Biochemist: The target is mycoredoxin 1 from Corynebacterium: MSDPVTIYMTDWCPFCKKLISNLDRTETPYTLINVDEDTEAATWVESVNEGNRVVPTVRYSDGTHATNPPAGDVRGKHAELSA

The starting nanobody, numbered sequentially along its chain, is: QVQLVESGGGLVQAGGSLRLSCAVSGRTSDDYADGWFRQAPGKEREFVATIEDEDDIILYADSVKGRFTISRDTAKNMVFLQMNSLKIEDTALYYCAVFAMIRDEETGNDYLEDYWGQGTQVTVSS

Predicted structure:
């Protein structure tokens, strides 16, 4: 994946919109994957959340992930991965 | 155990206003987001507005920005949608929804529960 931050989300999830809105406000770049439209993405999200499709789940380019992270954590990790 | 009762729908002339109300009971101390969604006949349900409980972050669909206002009375457990400058295309069944992000403290994982009302009809006439 080309971006340091990938957000697994749904279009109607208020927690997803909260995270995305906060990242937009600080101009933190990301890629979105809608798990309602991508079966492989949904499977991966379930695999890192004990079988539950929890959104938002963020995947980083270094192979780590975070389930429902605060925007500040995502922004900091993005800066670290972009240095 | 979250229970939702919507009210305030009805027939209104284009350009008019309505205020929708949603009485919410059964909340715990978990993180909540409250919202309004709508569905017109033959269309998919669409997001209208959300308000997140702890940070009061408010989001609107582009089609309603500047015309609709979501608000909350936390003491009364009420969520409102003030709809102004109504258009014929706002005609839909409007749903109140509550989303709870719940932490399983034994595993440390979060999971999402969603709760929906039965809907209240808004019909906008020319």
């Amino acid at each position: 994946m080309s971006d340091p931050v990938t957000i697994y989300m749904t279009d109607w999830c208020p927690f997803c919109k909260k995270l995305i809105s906060n990242l937009d406000r600080t101009e933190t770049p990301y890629t979105l994957i809608n798990v309602d439209e991508d079966t492989e993405a949904a499977t991966w999200v379930e695999s890192v959340n004990e079988g539950n499709r929890v959104v938002p789940t963020v995947r980083y380019s270094d192979g780590t992930h975070a389930t429902n992270p605060p925007a500040g954590d995502v922004r900091g990790k993005h800066a670290e991965l972009s240095a | 155990q979250v229970q939702l009762v919507e009210s305030g729908g009805g027939l209104v002339q284009a350009g008019g206003s309505l205020r929708l109300s949603c009485a919410v009971s059964g909340r715990t101390s978990d993180d909540y987001a409250d919202g309004w969604f709508r569905q017109a006949p033959g269309k998919e349900r669409e997001f209208v507005a959300t308000i997140e409980d702890e940070d009061d972050i408010i989001l609107y669909a582009d089609s309603v920005k500047g015309r609709f206002t979501i608000s909350r009375d936390t003491a009364k457990n009420m969520v409102f949608l003030q709809m102004n400058s109504l258009k014929i295309e706002d005609t839909a069944l409007y749903y109140c929804a509550v989303f709870a992000m719940i932490r399983d403290e034994e595993t440390g994982n979060d999971y999402l529960e969603d709760y929906w009302g039965q809907g209240t009809q808004v019909t906008v006439s020319s």

Structural biologist: Every structure and outcome here is computed rather than measured.

Biochemist: The first design makes Phe99Leu and Leu112Thr in CDR3, where neither old residue has reliably modelled contacts. Is that predicted to help or hurt?

Structural biologist: Hurt. Neither version docks convincingly, so contacts offer no explanation. The starting sequence remains the parent, the design each mutation builds on.

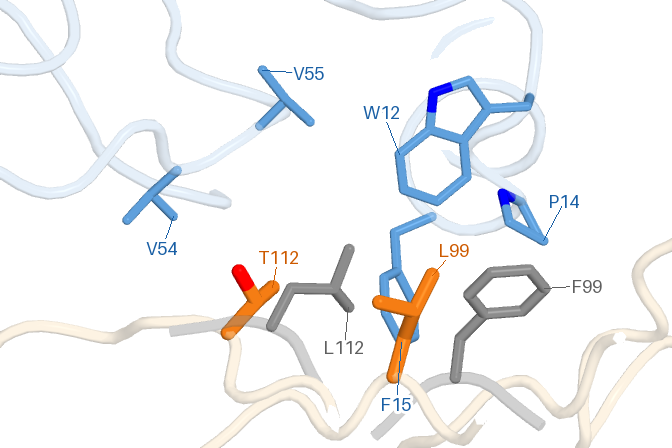
Phe99Leu and Leu112Thr with target Trp12, Pro14, Phe15, Val54 and Val55 (old side chains gray, new ones orange, target residues blue). Dashes in these pictures mark polar contacts in a single prediction; some don't hold up in repeat predictions, and the text doesn't count them.

Biochemist: Ala33Tyr in CDR1 and Thr50Leu in CDR2 also start without known partners. What is the predicted effect on binding?

Structural biologist: Decline. There is still no trustworthy placement to interpret, and both are dropped.

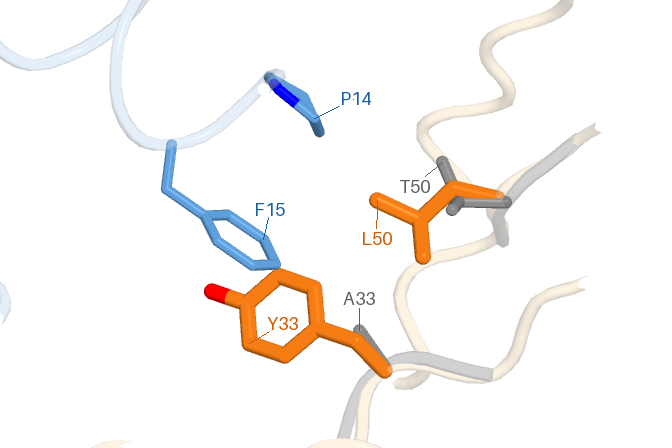
Ala33Tyr and Thr50Leu with target Pro14 and Phe15, the old binder overlaid on the new pose.

Biochemist: Next are Asp110Tyr and Leu112Met, in the still unplaced CDR3. Would I regret ordering them?

Structural biologist: No, predicted binding improves, and this becomes the parent. The nanobody now docks convincingly, with Tyr110 against target Thr67 and Asn68, and Met112 against target Phe15 and Val55. An aromatic ring and a flexible hydrophobic chain plausibly cover this surface better, though this design cannot separate their contributions.

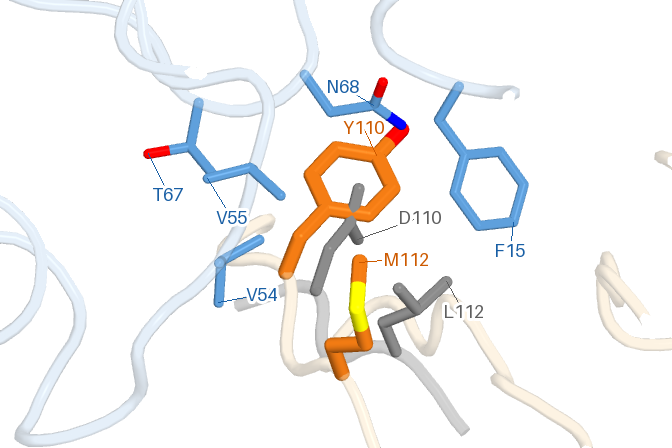
Asp110Tyr and Leu112Met with target Phe15, Val54, Val55, Thr67 and Asn68.

Biochemist: Now Asp31Ile and Leu59Phe. Asp31 in CDR1 grazes target Phe15, while Leu59 in CDR2 rests on target Trp12, Cys13, Pro14 and Lys17. Help or hurt?

Structural biologist: Predicted binding suffers badly, and the binding mode becomes uncertain. A rigid ring may not fit leucine's place, but either mutation could be responsible. Neither stays.

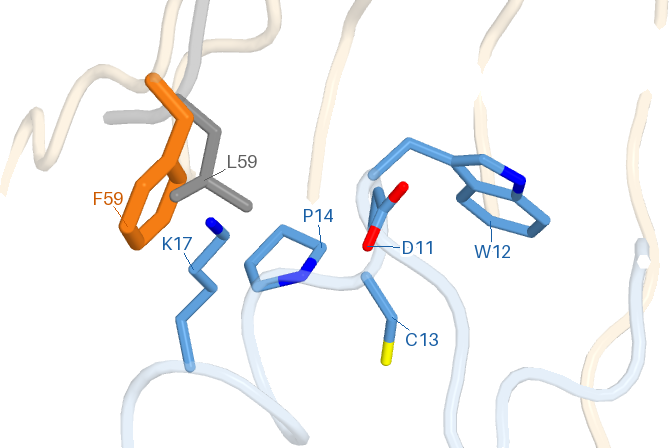
Leu59Phe with target Asp11, Trp12, Cys13, Pro14 and Lys17.

Biochemist: Phe99 lies against target Trp12. A verdict on the prediction on Phe99Ile?

Structural biologist: Improvement, so Ile99 joins the parent. It meets the same tryptophan, so contacts alone don't explain the gain. Perhaps a nonaromatic chain fits more easily beside that large ring.

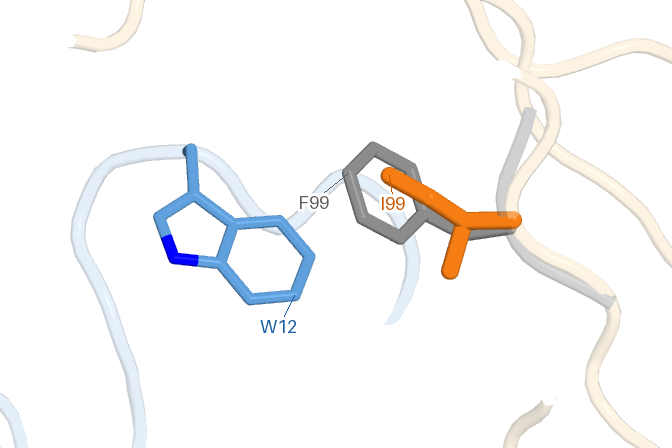
Phe99Ile with target Trp12.

Biochemist: Ile99 touches target Trp12, and Tyr111 in CDR3 touches target Asn52. Would I regret Ile99Lys with Tyr111Thr?

Structural biologist: Not really; predicted binding is about the same. Both new residues keep those partners, lysine perhaps using its hydrocarbon stem. The positions seem tolerant, unless opposing effects cancel. The parent stands.

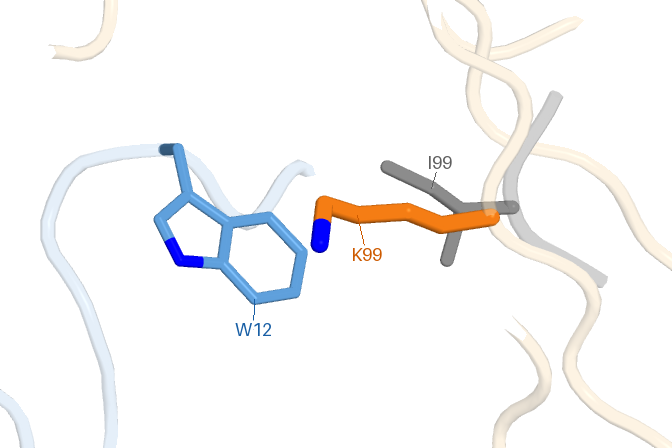
Ile99Lys with target Trp12.

Biochemist: Ile57 in CDR2 contacts target Pro14, Lys17 and Lys18. Does Ile57Leu help or hurt?

Structural biologist: It hurts predicted binding and is dropped. Leu57 keeps only Lys18. Binder Glu52 gains a salt bridge to that lysine but leaves target Pro14, and binder Thr50 loses its hydrogen bond to the backbone of target Trp12. Moving the side chain's branch seems to unsettle CDR2.

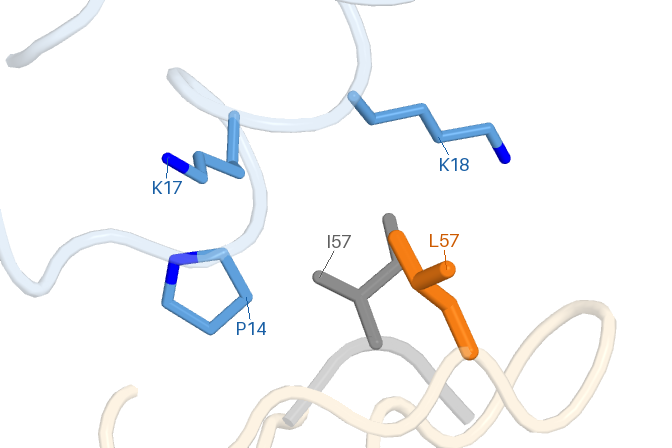
Ile57Leu with target Pro14, Lys17 and Lys18.

Biochemist: Now Ile57Leu comes with Asn109Gln. Ile57 has those same three partners, and Asn109 in CDR3 hydrogen-bonds to target Glu50. The predicted effect?

Structural biologist: Decline. Leu57 reaches both lysines but again misses Pro14, and Gln109 touches Glu50 without the hydrogen bond. Binder Met112 also loses a backbone hydrogen bond to target Asn52. Since Leu57 is unfavorable alone, glutamine's share is unclear. Neither is kept.

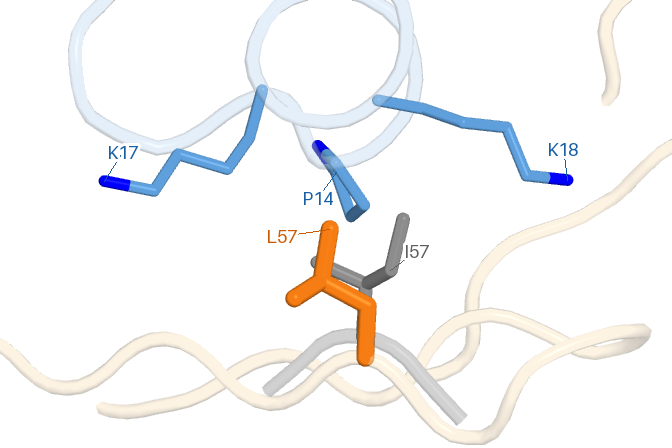
Ile57Leu with target Pro14, Lys17 and Lys18.

Biochemist: In CDR3, Met101 sits against target Phe15, Val54 and Asn68, while Asp104 has no lasting partner. Would I regret Met101Pro with Asp104Asn?

Structural biologist: Probably; predicted binding is much worse, with no dependable docking, so the parent stays. Proline lacks methionine's reach and constrains the backbone, making it the likelier cause, though the pair leaves that open.

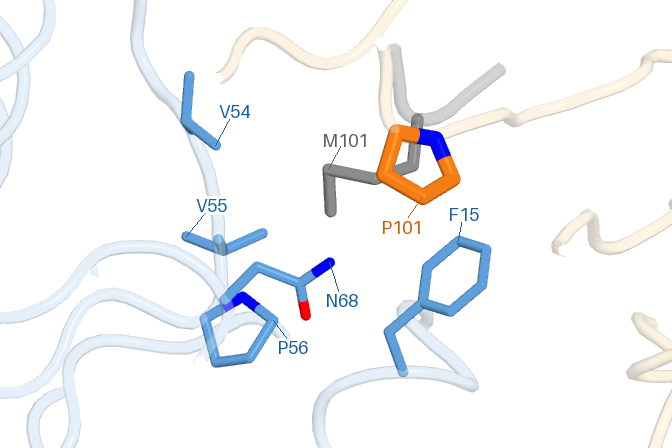
Met101Pro with target Phe15, Val54, Val55, Pro56 and Asn68.

Biochemist: Met112 contacts target Phe15, Val54 and Val55, and its backbone hydrogen-bonds to target Asn52. Does reverting it, Met112Leu, help or hurt?

Structural biologist: It hurts greatly in the prediction. Leu112 retains only Phe15, losing both valines and the hydrogen bond. Hydrophobicity alone seems insufficient: methionine's longer, unbranched chain probably reaches the valines while letting the backbone settle. Met112 stays.

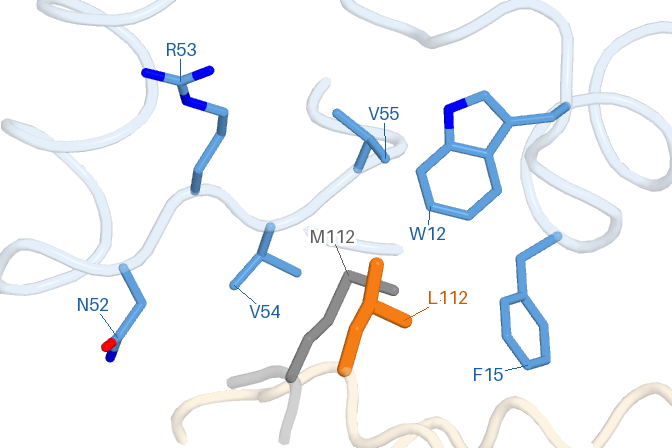
Met112Leu with target Trp12, Phe15, Asn52, Arg53, Val54 and Val55.

Biochemist: Tyr111Phe and Met112Asn alter the neighbors that both meet target Asn52, with Met112 also covering that hydrophobic patch. A verdict on the prediction?

Structural biologist: Decline, a steep one, and the docking turns unreliable. A short polar amide probably suits the patch poorly, though the lost tyrosine hydroxyl could contribute. Both are discarded.

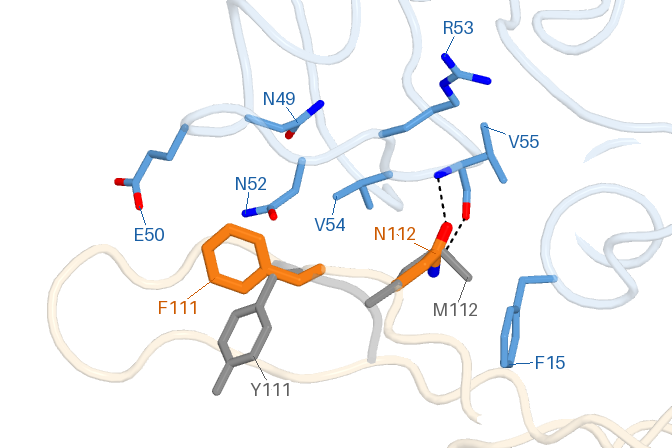
Tyr111Phe and Met112Asn with target Phe15, Asn49, Glu50, Asn52, Arg53, Val54 and Val55.

Biochemist: Tyr32 in CDR1 only brushes target Phe15, and Leu59 rests on target Trp12, Cys13, Pro14 and Lys17. Would I regret Tyr32Ser with Leu59Met?

Structural biologist: Probably; predicted binding worsens, so the parent stands. Ser32 still brushes Phe15, and Met59 keeps leucine's partners and adds target Asp11, so contacts don't account for it. Tyrosine might support its own loop, or methionine's flexibility might carry a cost here.

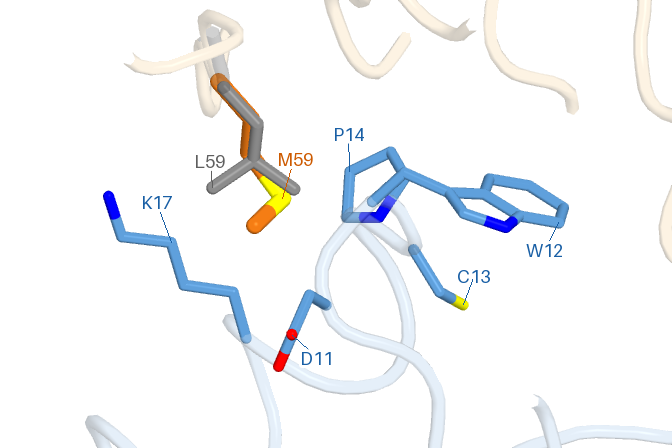
Leu59Met with target Asp11, Trp12, Cys13, Pro14 and Lys17.

Biochemist: Asp56 in CDR2 has no persistent contact, and Asn109 hydrogen-bonds to target Glu50. Do Asp56Gly and Asn109Arg help or hurt?

Structural biologist: They help predicted binding greatly, and both enter the parent. Arg109 lies against Glu50 and forms a salt bridge, a plausible source of the gain. Gly56 makes no lasting contact, but could contribute by relaxing the loop or removing a negative charge.

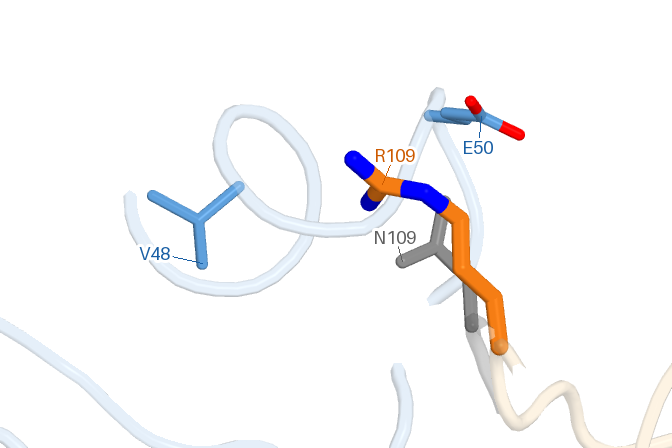
Asn109Arg with target Val48 and Glu50.

Biochemist: Now Leu59Phe alone, replacing the leucine on target Trp12, Cys13, Pro14 and Lys17. The predicted consequence?

Structural biologist: Decline, and a large one. Phe59 touches only target Lys17 and Lys18. Binder Ile99 picks up target Pro14 and Phe15, but binder Thr50 loses its hydrogen bond and Ala33 leaves Phe15. The ring seems to force a shift in the interface, so Leu59 stays.

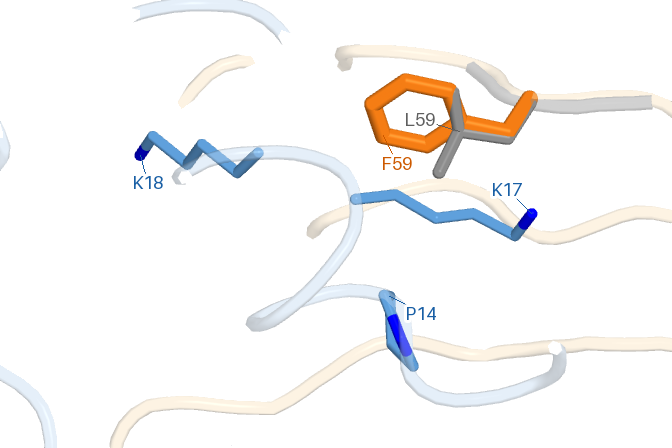
Leu59Phe with target Pro14, Lys17 and Lys18, the old binder overlaid on the new pose.

Biochemist: Arg109 has its salt bridge with target Glu50. Would I regret Arg109Trp?

Structural biologist: Probably; predicted binding falls sharply. Trp109 still touches Glu50 but cannot pair with its charge. Binder Phe47, Thr50 and Ile57 also lose contacts around target Asp11, Trp12 and Pro14, although binder Glu54 gains a salt bridge to target Lys18. Charge appears more useful than bulk at 109, and arginine stays.

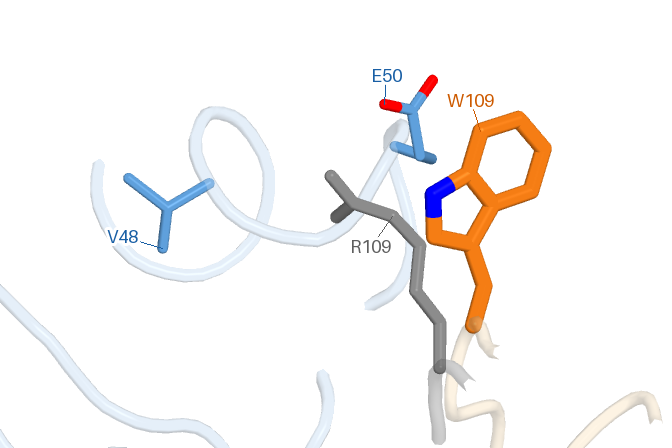
Arg109Trp with target Val48 and Glu50.

Biochemist: Binder Thr50 touches target Trp12 and Pro14 and hydrogen-bonds to the Trp12 backbone. Does Thr50Gly help or hurt?

Structural biologist: It hurts badly in the prediction and is dropped. Gly50 merely skims Pro14, and binder Ile57 loses that proline too. The Glu54 salt bridge to target Lys18 reappears without making up the loss. Threonine probably supplies both a hydroxyl for bonding and a compact shape for packing.

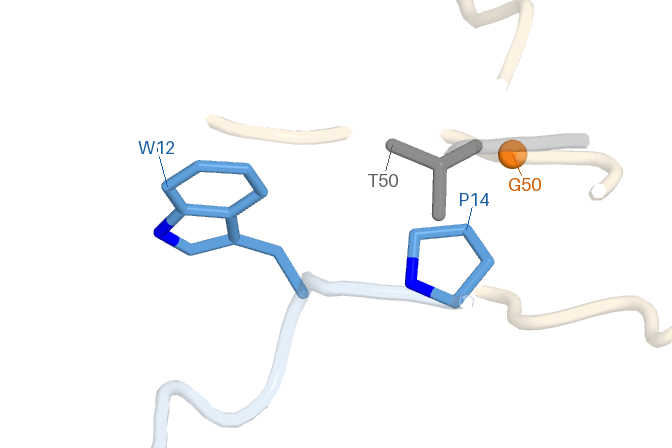
Thr50Gly with target Trp12 and Pro14.

Biochemist: Which design is best overall?

Structural biologist: The one carrying Asp56Gly, Phe99Ile, Asn109Arg, Asp110Tyr and Leu112Met. It has a confidently modelled interface and is predicted to bind far better than the start: QVQLVESGGGLVQAGGSLRLSCAVSGRTSDDYADGWFRQAPGKEREFVATIEDEDGIILYADSVKGRFTISRDTAKNMVFLQMNSLKIEDTALYYCAVIAMIRDEETGRYYMEDYWGQGTQVTVSS

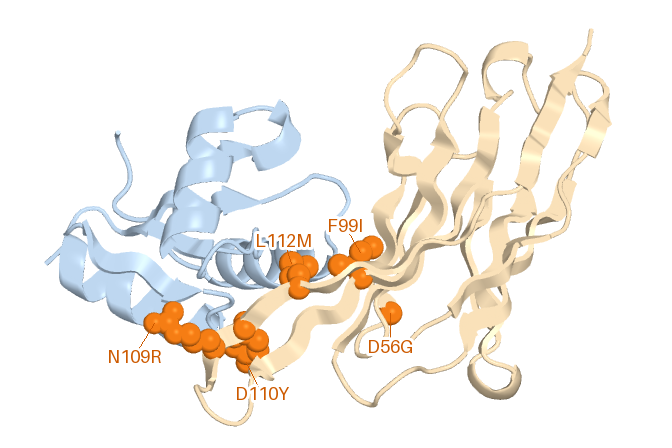
The final complex, target pale blue and binder pale orange, with side chains that differ from the start as orange spheres.

Biochemist: So what does this target want from a binder?

Structural biologist: The predictions favor a close fit around target Trp12, Pro14 and Phe15. Binder Thr50 provides a small hydrogen-bonding side chain, while Ile57, Leu59 and Ile99 provide aliphatic packing, with 99 apparently the most forgiving. Framework Phe37 and Phe47 also meet Trp12.

In CDR3, they favor flexible hydrophobic chains at the target's Phe15 and Val54, supplied by Met112 and, less certainly, Met101. They also favor a positive charge at 109 facing target Glu50. Binder Tyr110 covers target Asn68, and binder Asp55 pairs with target Lys18, though neither is tested alone.

They argue against glycine at binder position 50, leucine at 57 or 112, phenylalanine at 59 and tryptophan at 109. Even conservative swaps can disturb the modelled fit, and an extra salt bridge at target Lys18 does not appear to repay lost contacts at Trp12 and Pro14.